# Design review: a nanobody against an EndoU domain-containing protein

The starting design is a 120-residue nanobody (VHH) directed at an EndoU domain-containing protein from Betaproteobacteria. All structures and changes in binding here are predicted, not measured.

Target: MSRPIVTGCHAAFSLGERVRIVAGTEPVAHPDGCFEALIEMSDGHGQWIPKLGYNTFFPPTWSDARIRYEAAEAFKQGRPRTRFKALSPGGVVIQFEWDESQSRTCFYPLQGNR

Starting design: DVQLVESGGGLVQAGGSLGLSCAASGTLASYNVMGWYRQAPGKQREMVATSADVDDLTYADSAKGRFTISRDNAKNTVYLQMNSLKPEDTAVYYCNYKYLDDDGNLQNYWGQGTQVTVSS

Computed backbone of the complex, before any changes:
């Protein structure tokens, strides 16, 4: 089974390099610790392209190691398959997906109950 | 439906201790995460500690070393022992019960909250 990886646009520590918050907009915090923001992603050629819709981030206080721990524990609780959700010990719902292009499982947080 | 009943809040001087409890009843899930969150006036609600099982515990940095979450699965009850309390711990503390149903939808229940006030 391939080891899950965090996608860079869902971890707050990746902001500023290839991902940034749309100027003039404010992130939306959720009680479970995650937040949502409108983001732009670098095209690698000097332009920043808005992502359609809100992007959900893991809690900004979570380090890379914490994110990996929470995902690993959530993965154990799920029934692994191409696409599934699981609840991490920290109370974050995590979506797992098989990424055909990278031949690996990726994961990202889902926003909690609105 | 899940019902949550919290108890144990109150007023305490800095350095003191309080214990909170929260009992869950109703249509309970085998796999769930229970926990404690808090909200101070004018602030966002934040996680304090969660329990996925008796031995699977998670703490916010502000709680580590001072607070202990524990869980009694037979009673469907979660506890929060708060020691070395500080004025910045003053908040309404909410019990939380989460699970994913068979369709993969988050079911997320909150208690009514219990006030904890820590005086200088």

Residues are numbered sequentially along each chain, without an antibody numbering scheme. The binder's CDR3 lies against a target strand, with Leu100 on target Lys85, Ala86 and Val93. Binder Lys98 and CDR1's Val33 meet target Leu87. CDR2 covers the target loop at Pro89 and Gly90, while framework residues rest on target Pro31. Each mutant is compared with the parent sequence, the best design up to that point.

## Y31S

With Y31S, the binder is predicted to hold the target less firmly. Tyr31 in CDR1 only grazes target Gln77, yet the serine mutant has no reliable pose. The ring may matter more than that light contact suggests.

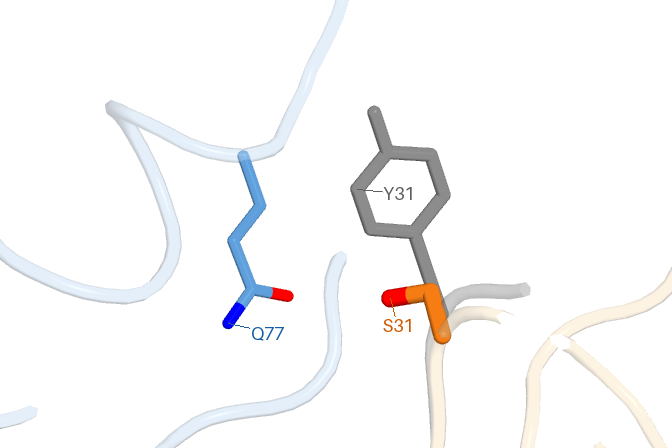
Y31S beside target Gln77, with the old side chain in gray, the new one in orange and target residues in blue. Each close-up shows one of several predicted models, with close polar atoms joined by dashes; some don't hold up in repeat predictions, and the text doesn't count them.

## D56S and L100N

The modelled interaction of the D56S/L100N mutant loses strength against the parent sequence. Asp56 in CDR2 touches target Pro89 near the like-charged Glu73, while Leu100 covers the target strand. The mutant cannot be placed with confidence. Polar asparagine may suit the strand poorly, but the two effects cannot be separated.

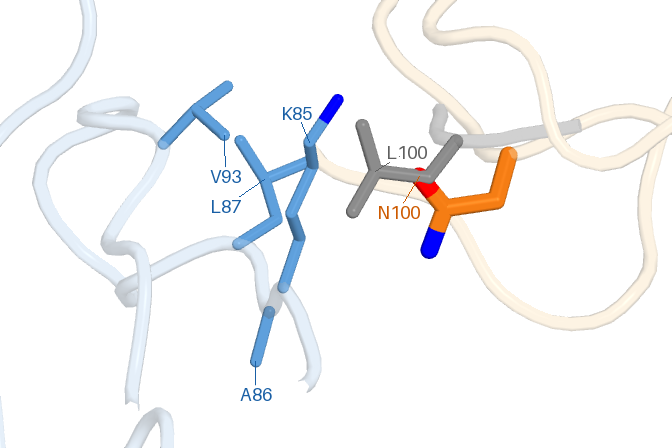
L100N with target Lys85, Ala86, Leu87 and Val93, the mutant laid onto the parent's pose.

## Y99F

Y99F is predicted to be a neutral change. Either ring at this CDR3 position merely brushes target Leu87, so the hydroxyl seems dispensable. Tyr99 stays.

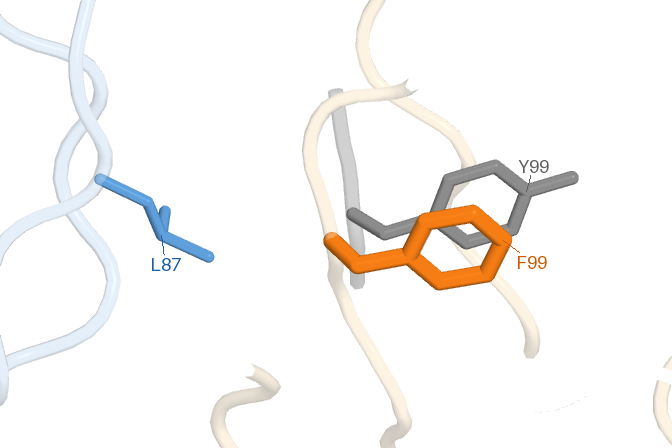
Y99F beside target Leu87.

## L100E

With L100E, the binder is expected to grip the target less firmly, and its pose becomes uncertain. Leucine offers a nonpolar surface to target Lys85, Ala86 and Val93. Burying a carboxylate there is probably costly, despite the nearby lysine.

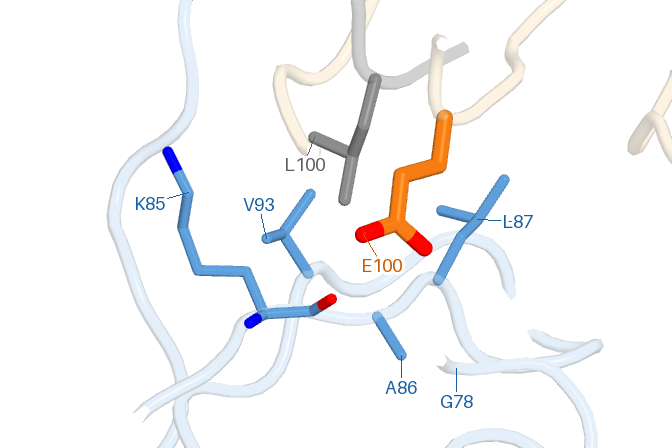
L100E with target Gly78, Lys85, Ala86, Leu87 and Val93.

## T58F

The T58F mutant's predicted interaction gains strength over the parent sequence. Thr58 in CDR2 rests on target Gly90, whereas phenylalanine reaches Pro89 and the helix residues Arg66 and Tyr69. The broader packing apparently outweighs a lost hydrogen bond from binder Thr50 to the target's Pro89 backbone. T58F is carried forward.

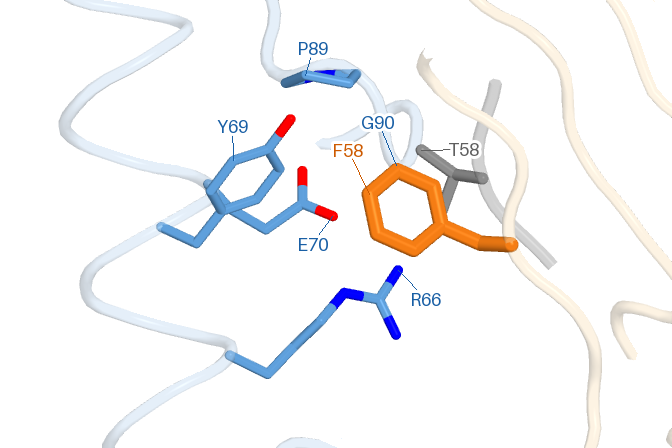
T58F with target Arg66, Tyr69, Glu70, Pro89 and Gly90.

## D56S and F58T

Together, D56S and F58T are computed to be roughly neutral. Serine gives up Asp56's hydrogen bond to target Tyr69, but removes the negative charge near Glu73. Threonine trades the ring's packing for a hydrogen bond to target Glu70 and contact with Gly90. Binder Thr50 regains its hydrogen bond, and the backbone of binder Gly104 forms one with target Lys85. Gains and losses may cancel, and the parent sequence stays.

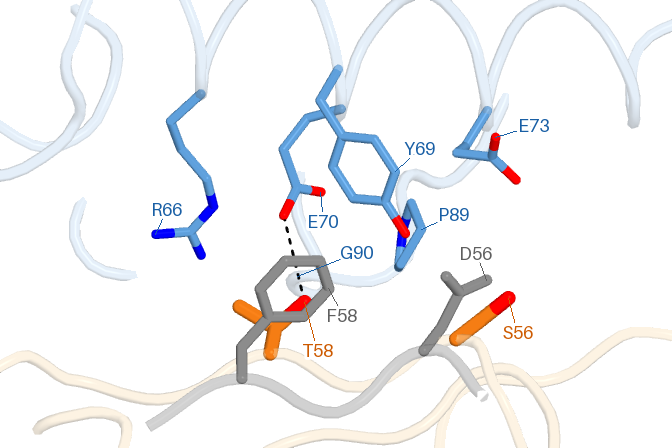
F58T and D56S with target Arg66, Tyr69, Glu70, Glu73, Pro89 and Gly90.

## Y31N

With Y31N, the binder is predicted to hold the target far less firmly. In this parent, Tyr31 lies against target Gln77 and Leu87 and hydrogen-bonds to the Leu87 backbone. Asparagine leaves no dependable pose. Like serine, it probably lacks the reach and surface to replace the ring.

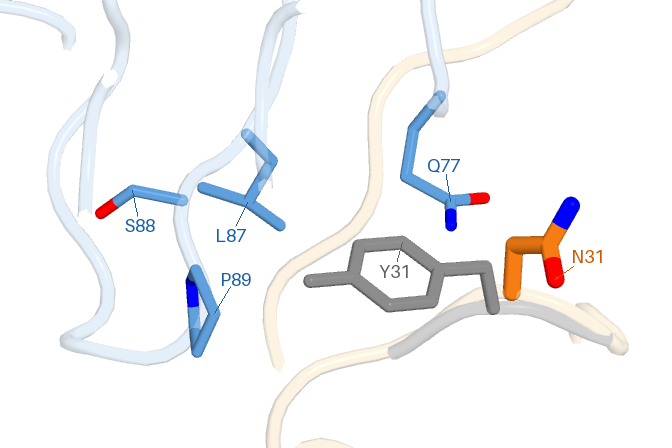
Y31N with target Gln77, Leu87, Ser88 and Pro89.

## V33L

The V33L mutant's modelled interaction is weaker than the parent's. Val33 nestles against target Leu87, Pro89 and Gly91, while the leucine mutant finds no convincing placement. The longer side chain may crowd this loop.

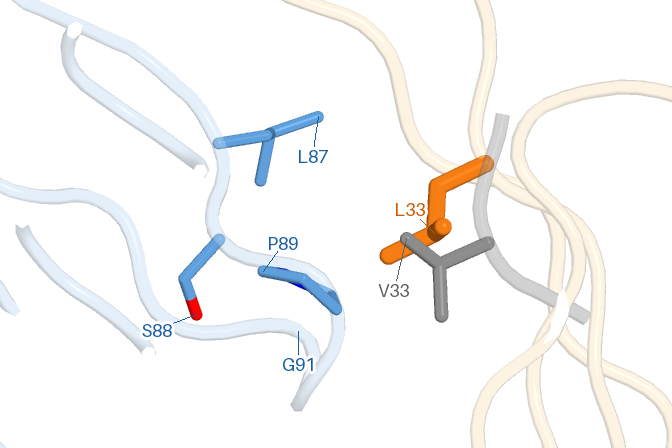
V33L with target Leu87, Ser88, Pro89 and Gly91.

## G104D

G104D is predicted to make a better binder. Gly104 in CDR3 hardly meets target Lys85. Aspartate packs against that residue, hydrogen-bonds to its backbone and forms a salt bridge with target Arg81. The backbone of binder Asp102 also gains a hydrogen bond to target Arg79. An acid appears well matched to this basic patch, and G104D joins the parent sequence.

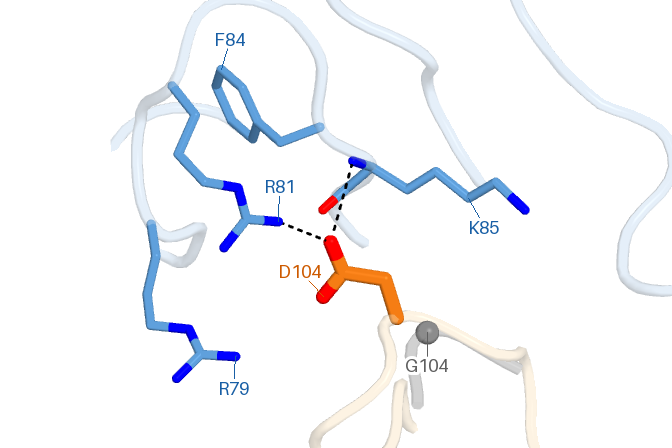
G104D with target Arg79, Arg81, Phe84 and Lys85.

## T50S

With T50S, the binder is expected to hold the target about as firmly. In this background, both side chains only skim target Pro89 and Gly90, so the methyl group seems to add little. Thr50 remains.

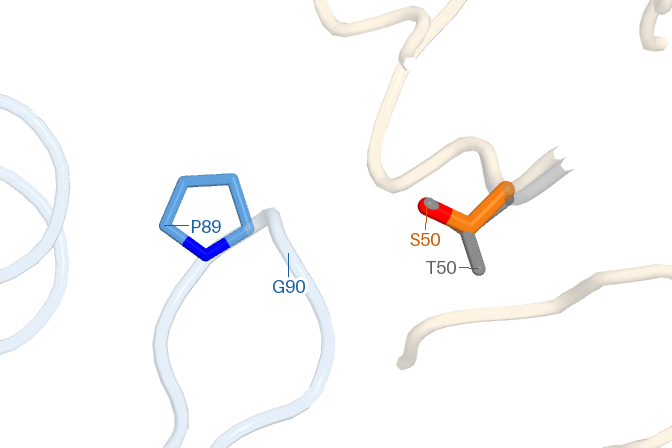
T50S beside target Pro89 and Gly90.

## D55G and L100I

The D55G/L100I mutant's computed interaction is stronger than the parent's. CDR2 position 55 has no lasting target contact before or after. Ile100 keeps target Lys85 and Ala86 but leaves Leu87 and Val93, and binder Val33 loses target Gly91.

In exchange, binder Arg45 packs against target Pro31, binder Met47 forms a backbone-to-backbone hydrogen bond with that proline, and Thr50 again bonds to the target's Pro89 backbone. The binder may be seated better overall, though this mutant alone cannot assign the credit. Both mutations are kept.

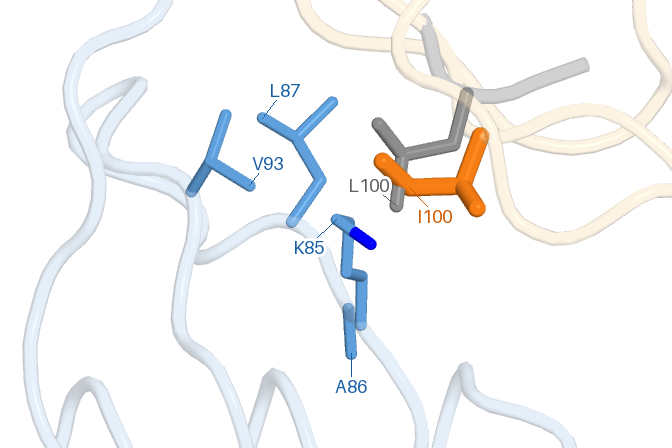
L100I with target Lys85, Ala86, Leu87 and Val93.

## I100L

The reversion I100L is predicted to make a worse binder. Leu100 and binder Tyr31 both pick up target Leu87, but Thr50 loses its hold on target Pro89 and Gly90, and Phe58 leaves target Tyr69. With Gly55 unchanged, this isolates a benefit of isoleucine, whose shape may let CDR2 sit more closely.

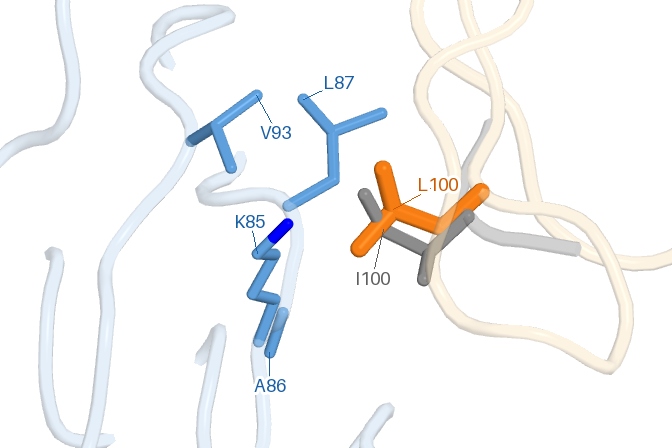
I100L with target Lys85, Ala86, Leu87 and Val93.

## Y99V

With Y99V, the modelled binder holds the target about as firmly. Valine, like tyrosine, is only marginally in contact with target Leu87, suggesting that no ring is needed here. The parent sequence is unchanged.

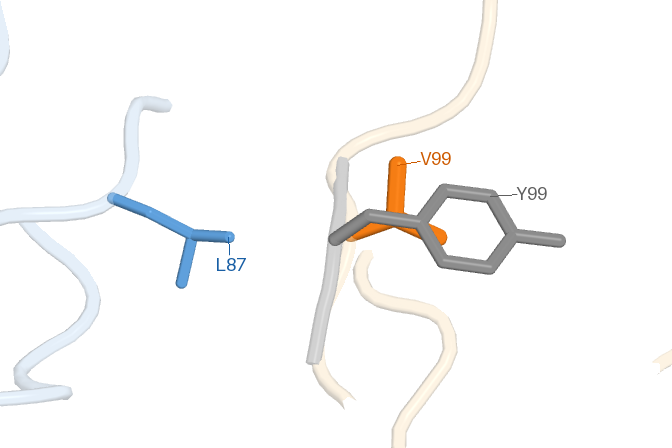
Y99V beside target Leu87.

## Y31F and D102F

The Y31F/D102F mutant's predicted interaction loses strength. Phe31 keeps target Gln77 and adds Leu87, but has no hydroxyl. In CDR3, Phe102 replaces a salt bridge to target Arg79 with simple packing. Binder Thr50 also loses its contacts with target Pro89 and Gly90. The missing charge pair is a plausible cause, but neither mutation is tested alone.

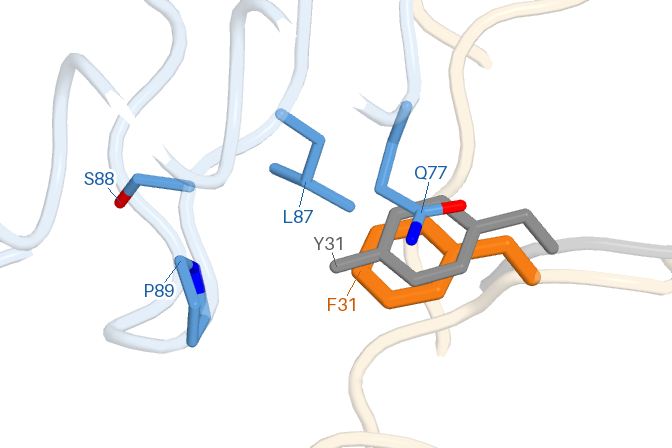
Y31F with target Gln77, Leu87, Ser88 and Pro89.

## D104V

D104V is computed to make a much worse binder. Here Asp104 lies against target Phe84 and Lys85, forming a salt bridge with the lysine and a hydrogen bond to its backbone. Valine retains only packing against Lys85. As with G104D, the carboxylate appears to be what counts.

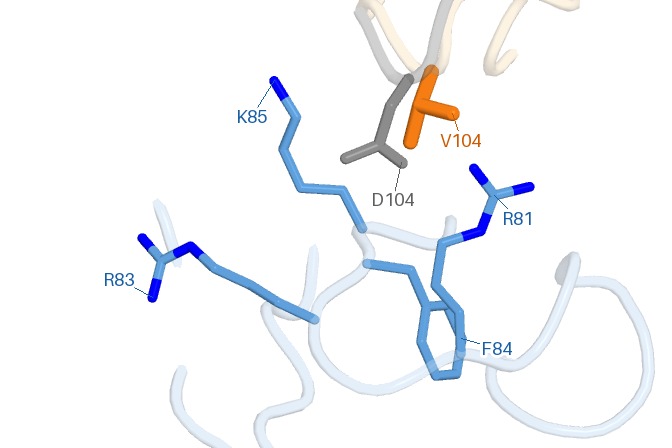
D104V with target Arg81, Arg83, Phe84 and Lys85.

## V33L in the updated parent

With V33L, the binder is again predicted to hold the target less firmly. Leucine touches target Gly91 in place of Leu87 and Pro89. In CDR2, Thr50, Ala52 and Asp56 lose their packing against target Gly90, Pro89 and Tyr69, respectively. The extra bulk probably props the surfaces apart.

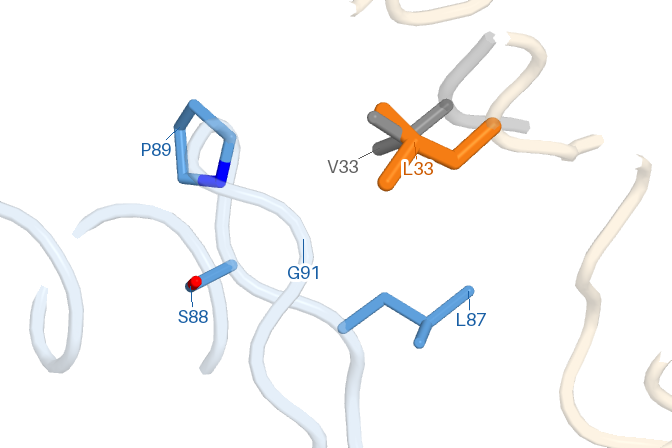
V33L with target Leu87, Ser88, Pro89 and Gly91.

## K98I

The K98I mutant's modelled interaction is far weaker, and its pose is unreliable. Lys98 in CDR3 packs against target Leu87, a contact that might seem to invite a hydrophobic residue. Lysine's length, flexibility or charge may be needed, but the contacts do not reveal which.

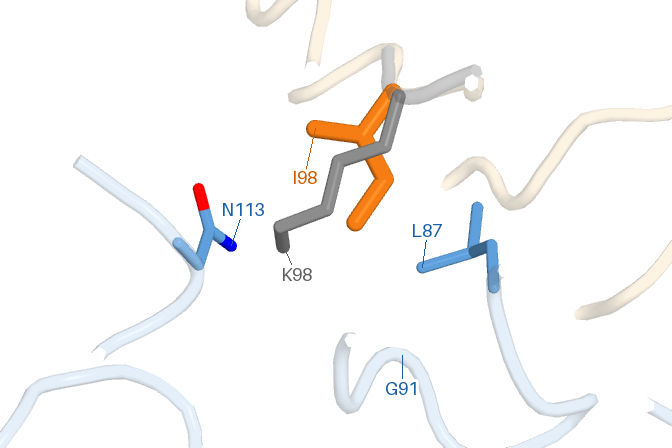
K98I with target Leu87, Gly91 and Asn113.

## D53S

D53S is predicted to make a better binder. Neither residue at this CDR2 position stays in touch with the target. However, binder Tyr31 recovers its packing and hydrogen bond with target Leu87, and binder Val54 reaches target Gln77. The effect seems indirect, perhaps through loop shape or reduced negative charge. D53S is retained.

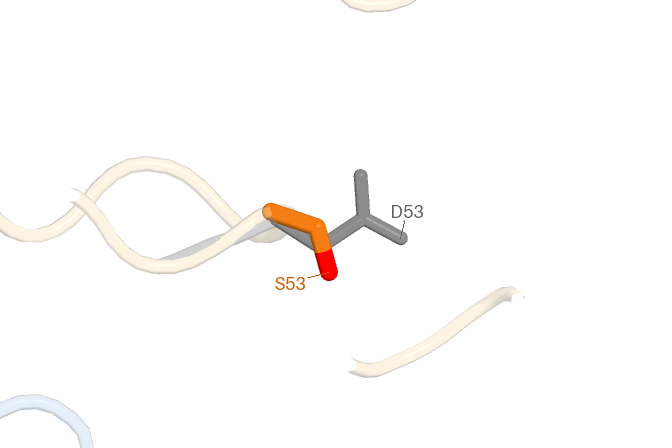
D53S, with no target residue close enough to be drawn.

## The resulting design

The best design carries D53S, D55G, T58F, L100I and G104D. It is predicted to bind far better than the starting design, with a confidently modelled interface.

Final design: DVQLVESGGGLVQAGGSLGLSCAASGTLASYNVMGWYRQAPGKQREMVATSASVGDLFYADSAKGRFTISRDNAKNTVYLQMNSLKPEDTAVYYCNYKYIDDDDNLQNYWGQGTQVTVSS

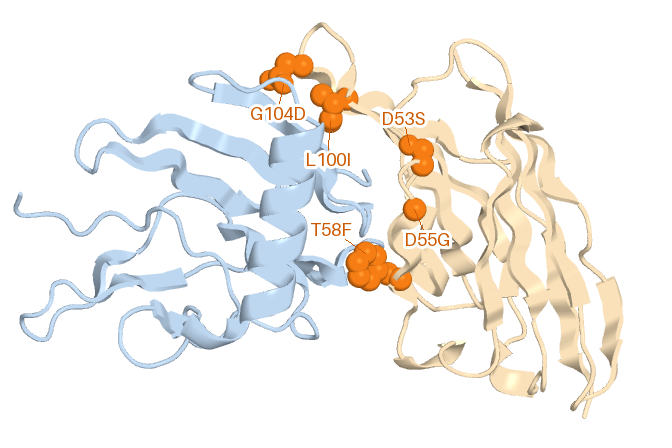
The final complex, with the target in pale blue, the binder in pale orange and side chains that differ from the start as orange spheres.

## What this target wants from a binder

The predictions favor close packing around target Leu87 and Pro89. On the binder, that means a long aromatic Tyr31 able to hydrogen-bond to the target backbone, a compact Val33, and Lys98. Binder position 100 does best with nonpolar isoleucine against target Lys85 and Ala86. Phe58 extends the interface onto the target helix at Arg66 and Tyr69, although threonine paired with Ser56 does about as well. Framework residues Tyr37, Arg45 and Met47 meet target Pro31.

The favored charge depends on location. Facing the target's basic patch of Arg79, Arg81 and Lys85, the binder does best with Asp104, and Asp102 is worth keeping on weaker evidence. In CDR2, serine is preferred to aspartate at position 53, while the separate value of Gly55 is unknown. Binder positions 50 and 99 tolerate the substitutions tried.

The predictions argue against small polar residues at binder position 31, extra bulk at 33, isoleucine at 98, an acid at 100 and valine in place of the carboxylate at 104.